Designing an antibody against a Pseudomonas HeH/LEM domain-containing protein

The target is a HeH/LEM domain-containing protein from Pseudomonas, or possibly one domain of it.

Target sequence: MIKLTELFKFSPDGMAVVEYPAGEHELDGRALEIAQELGIVGAVAADPLKMNKDDLKAWLTAKGITFDAAANKDALLALVPK

Starting antibody Fv: VH: EVQLVESGGGLIQPGGSLRLSCAASGFTFSDYGMSWVRQAPGKGLEWVSVINSGGNINYADSVKGRFTISRDNSKNTLYLQMSSLRAEDTAVYYCARGGYGPKEYWGQGTMVTVSS VL: DIQMTQSPFTLSASVGDRVTITCRASQSSNTILNWYQQKPGKAPKLLIYAASYLLSGVPSRFSGSESGTDFTLTISSLQPEDFATYYCQQLYNGTYTFGQGTKVEIK

The site centres on a loop from S11 to V17. Around it lie strand residues K9, F10 and E19, helix residues R30, I34, E37 and L38, and loop residues E6 and I40.

Antibody residues are marked heavy or light; all others belong to the target. Numbering runs sequentially along each chain. All structures and binding effects here come from computation, not measurement. Each candidate is made from the current lead, initially the starting design, and compared with it.

1. Problem: Does the candidate with light L91Y and light Y96S hold on to the target more tightly? Solution: Seemingly not; its predicted grip loosens greatly. In the lead's CDR-L3, light L91 rests against V17 and light Y96 hydrogen-bonds to the G14 backbone. A bulky ring may crowd V17, and serine may be too short to reach G14, but the candidate cannot be placed reliably enough to tell. The lead stays.

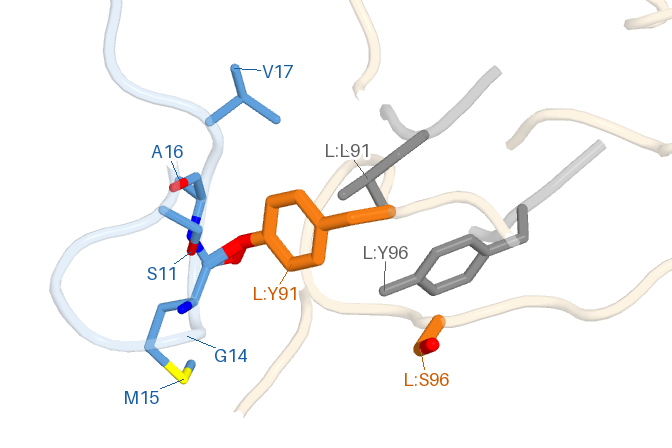
Light L91Y and light Y96S near target G14, M15 and V17, with old side chains gray, new ones orange and target residues blue. Throughout, dashed lines are the polar contacts of just the one model drawn; some don't hold up in repeat predictions, and the text doesn't count them.

2. Problem: Do heavy Y100D, heavy P102V and light Y49E undermine what the current lead does well? Solution: Yes, they severely undermine predicted binding. In the lead, heavy Y100 in CDR-H3 lies against D13, and heavy P102 against E37 and L38. Framework residue light Y49 bonds to the K9 backbone and touches L38. The new contacts are uncertain, but trading two rings for carboxylates plausibly suits this acidic site poorly. None is kept.

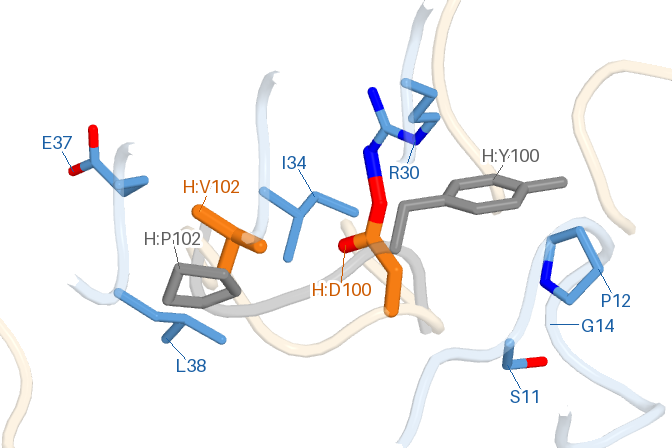
Heavy Y100D and heavy P102V near target P12, R30, E37 and L38.

3. Problem: Will heavy Y100Q and light S29E let the binder engage the target more strongly? Solution: Yes, more strongly, by prediction. Heavy Q100 fits against D13 and G14, where tyrosine met only D13. Light E29 in CDR-L1 just grazes E19, where serine had no lasting contact. Heavy N52 shifts its hydrogen bond from the backbone of D13 to its side chain, and the light S28 backbone gains one to K9. Flexible glutamine may follow the loop better, though neither mutation is tested alone. This becomes the lead.

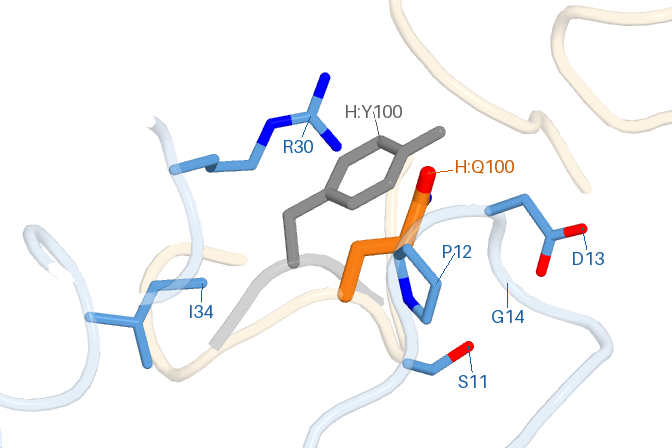
Heavy Y100Q near target P12, D13, G14 and R30.

4. Problem: Answer with up, down or flat: how do heavy P102D and light Y92R affect binding? Solution: Down, and steeply, in the model. Heavy P102 nestles against I34, E37 and L38; aspartate keeps only I34 and adds a salt bridge to R30. Light position 92 brushes M15 either way. The salt bridge may not repay the lost nonpolar contact and a negative charge near E37, although the arginine could also contribute. The lead stays.

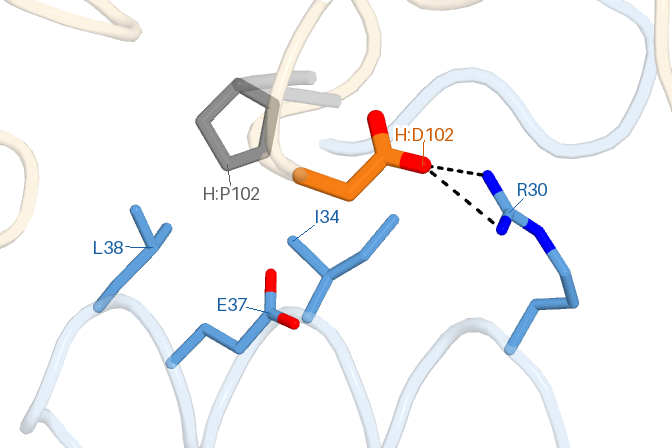
Heavy P102D near target R30, I34, E37 and L38.

5. Problem: Say whether heavy N58F with heavy Q100Y raises binding. Solution: It doesn't; it lowers predicted binding sharply. Heavy F58 in CDR-H2 presses on M15, which asparagine only grazed. The restored tyrosine adds contacts with P12 and R30 and a bond to the D13 backbone. However, heavy V50 loses M15 and heavy N52 loses its hold on D13, so the rings may gain contacts at their neighbours' expense. Both are dropped.

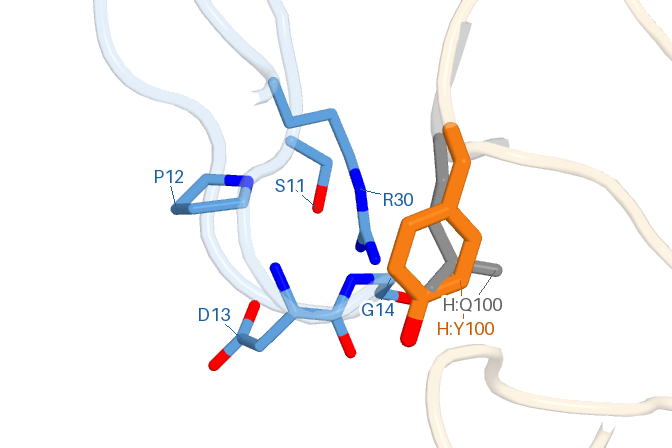
Heavy Q100Y near target P12, D13, G14 and R30.

6. Problem: With heavy G33A, heavy G98I and light Y53H, does the antibody bind more tightly or more loosely than the current lead? Solution: More tightly, as computed. In CDR-L2, light H53 keeps tyrosine's contact with L38, gives up E37 and hydrogen-bonds to E6. Heavy A33 in CDR-H1 skims G14 as well as D13, while heavy I98 in CDR-H3 loses glycine's faint touch on G14. Heavy Q100 gains a bond to the P12 backbone. Replacing two glycines may steady the loops, but the credit cannot be divided. All three enter the lead.

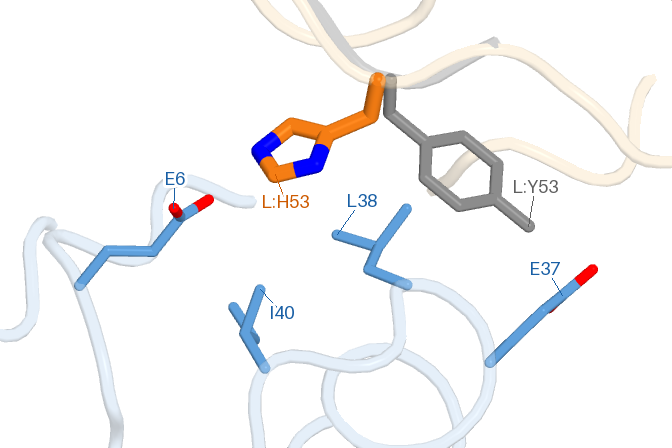
Light Y53H near target E6, E37, L38 and I40.

7. Problem: Does the candidate with heavy I57T, light H53L and light Y92S hold on more tightly? Solution: Seemingly not; its modelled grip stays similar. Light L53 loses the E6 bond but lies against I40 as well as L38, so nonpolar contact may compensate. Heavy position 57 and light position 92 remain at the fringe of M15. The lead is unchanged.

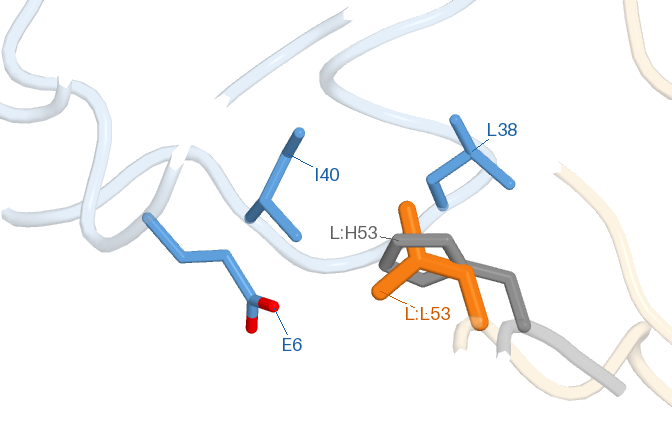
Light H53L near target E6, L38 and I40.

8. Problem: Do heavy A33K, heavy G99T and light N93I undermine the current lead? Solution: Yes, the predicted loss is large. In the lead, heavy A33 and heavy G99 lightly touch the loop around G14, and light N93 bonds to M15 backbone to backbone. A long lysine might not fit so near the loop, but with no dependable structure for this candidate the cause stays open. None is kept.

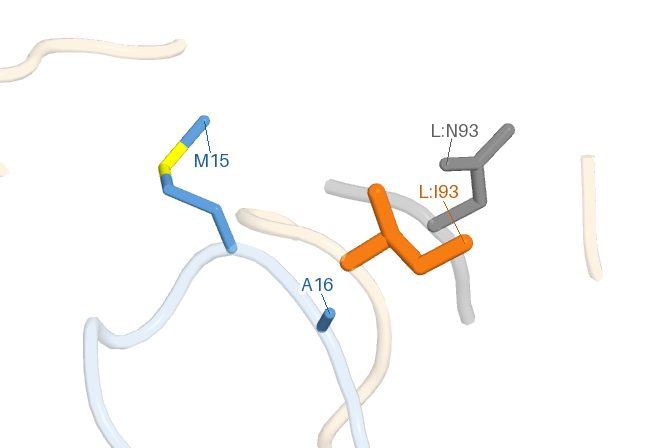
Light N93I near target M15 and A16.

9. Problem: Will heavy Y32F and light S28Y let the binder engage more strongly? Solution: No, it is expected to bind about as strongly. Heavy F32 in CDR-H1 leans on R30 as tyrosine did, suggesting that the hydroxyl is dispensable. Light Y28 loses serine's backbone bond to K9 and merely brushes K9 and E19. The lead stays.

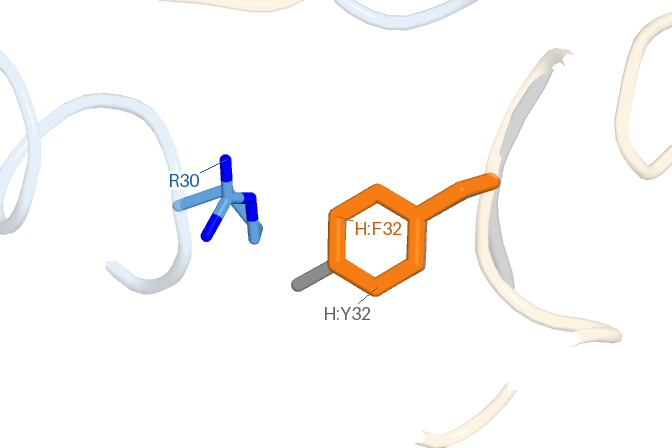
Heavy Y32F near target R30.

10. Problem: Up, down or flat: how do heavy G99S, light Y49T and light Y92I affect binding? Solution: Far down, by prediction. Light T49 still meets L38 but loses the bond to the K9 backbone, probably because threonine lacks tyrosine's reach. Heavy S99 and light I92 lose their predecessors' faint loop contacts, and heavy Q100 moves from P12 and D13 toward K9, F10 and S11. Any of these changes could contribute, and the candidate is dropped.

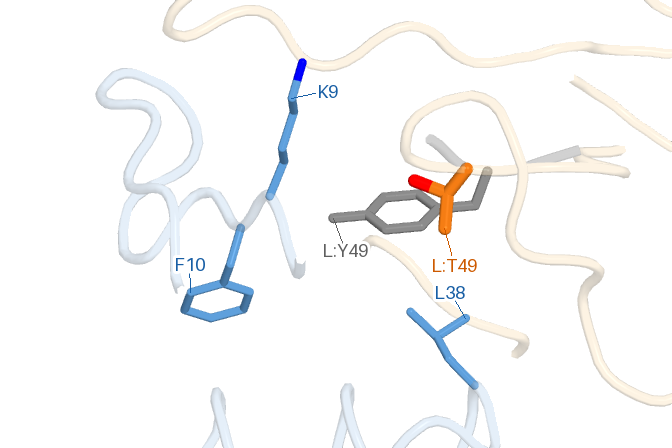
Light Y49T near target K9, F10 and L38.

11. Problem: Say whether heavy G99F, light L91T and light Y96M raise binding. Solution: They don't; they lower computed binding. Heavy F99 makes fuller contact with G14 than glycine did, but light M96 lacks tyrosine's bond to that residue. Light T91 scarcely reaches V17, which the larger, nonpolar leucine covered. The added ring apparently cannot offset these losses. The lead stays.

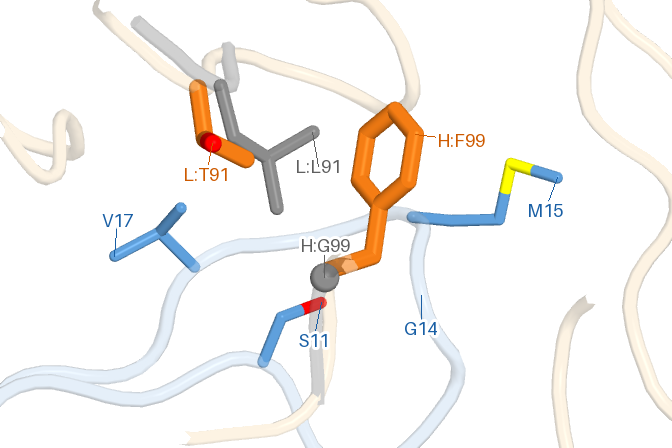
Light L91T and heavy G99F near target S11, G14, M15 and V17.

12. Problem: Do light T31V and light G94L make binding tighter or looser than the current lead's? Solution: Looser, in the prediction. Light position 31 keeps its backbone bond to K9. Light L94 presses against G14 and M15, and the backbone bond that glycine made with M15 moves to G14. Heavy Q100 also loses P12 and D13, suggesting that the new bulk displaces the target loop. Neither is kept.

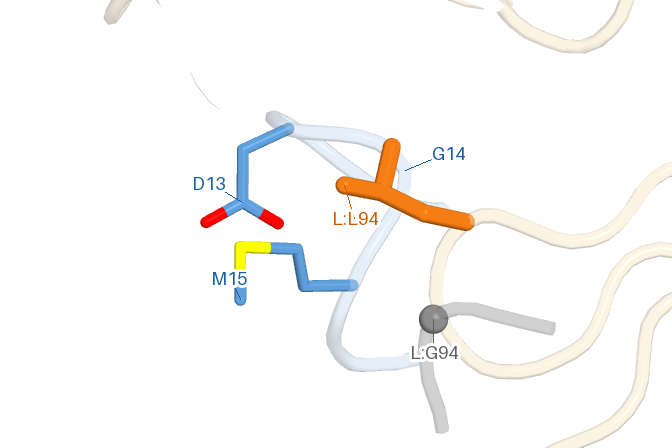
Light G94L near target D13, G14 and M15.

13. Problem: Does the candidate with heavy G99T and light Y96I hold on more tightly? Solution: Seemingly not; its predicted grip stays similar. Light I96 loses the hydrogen bond to the G14 backbone, while heavy T99 makes one where glycine hardly touched. One chain may be standing in for the other. This also suggests that heavy G99T alone does not explain candidate 8. The lead is unchanged.

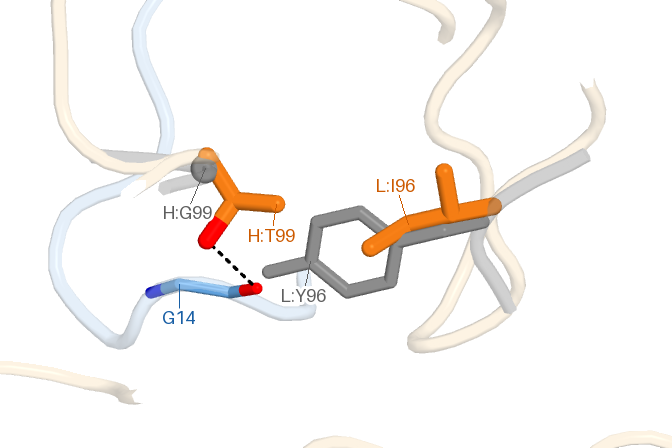
Heavy G99T and light Y96I near target G14.

14. Problem: Do heavy G99V and heavy Q100T undermine what the current lead does well? Solution: Yes, they weaken modelled binding. Heavy Q100 lies along P12, D13 and G14, bonds to the P12 backbone and uses its own backbone to bond to R30. Threonine makes only glancing contacts, and heavy V99 merely grazes S11. Two adjacent short, branched side chains may limit both the reach and the shape of CDR-H3. Both are dropped.

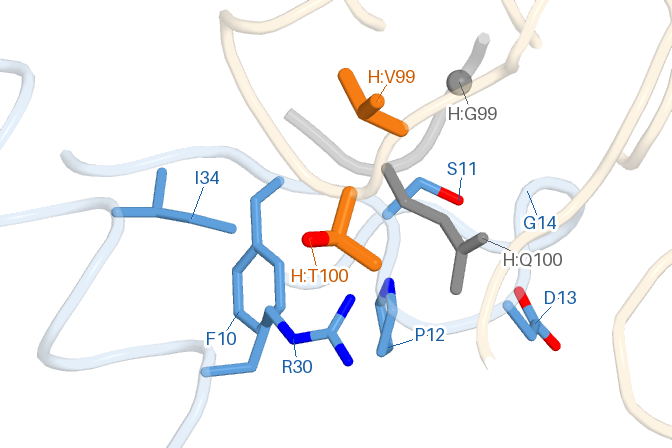
Heavy Q100T and heavy G99V near target S11, P12, D13, G14 and R30.

15. Problem: Will light T31S and light H53Y let the binder engage more strongly? Solution: No, about as strongly, as computed. Light S31 keeps the backbone bond to K9, while light Y53 keeps L38 and loses the E6 bond. This hints that the histidine alone does not account for candidate 6's gain. The lead stays.

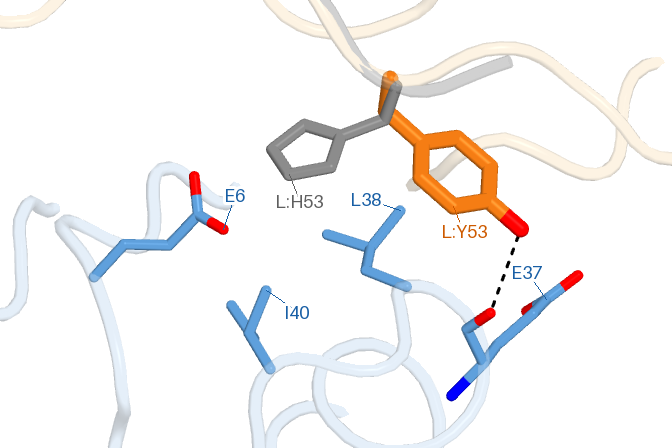
Light H53Y near target E6, E37, L38 and I40.

The best design overall is candidate 6, which carries heavy G33A, heavy G98I, heavy Y100Q, light S29E and light Y53H. It is predicted to bind far better than the starting design, and its interface is modelled with confidence.

Final sequence: VH: EVQLVESGGGLIQPGGSLRLSCAASGFTFSDYAMSWVRQAPGKGLEWVSVINSGGNINYADSVKGRFTISRDNSKNTLYLQMSSLRAEDTAVYYCARIGQGPKEYWGQGTMVTVSS VL: DIQMTQSPFTLSASVGDRVTITCRASQSENTILNWYQQKPGKAPKLLIYAASHLLSGVPSRFSGSESGTDFTLTISSLQPEDFATYYCQQLYNGTYTFGQGTKVEIK

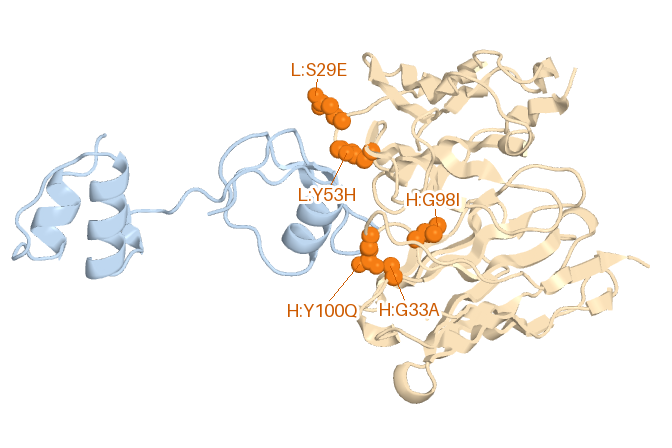
The final complex, with the target pale blue, the binder pale orange and side chains that differ from the start as orange spheres.

The predictions favor a binder that hydrogen-bonds to the target's backbone: heavy Q100 to P12, heavy N52 to D13, light Y96 to G14 and light Y49 to K9. These bonds call for polar side chains with enough reach, although the one to G14 can apparently come from either chain. Light N93 and light G94 pair with M15 through their own backbones.

The favored designs also cover nonpolar patches with nonpolar side chains: light I32 on F10 and V17, light L91 on V17, and heavy P102 on I34 and L38. Tyrosine or phenylalanine serves at heavy position 32 against R30, and light position 53 accepts histidine, leucine or tyrosine beside L38.

Because the mutations come in groups, the cautions are inferences. The predictions disfavor acidic residues at heavy positions 100 and 102, shorter side chains at light position 49, a ring or a small polar residue at light position 91, and bulk at light position 94. They also warn against new contacts that cost neighbouring residues their hold on the loop from P12 to M15.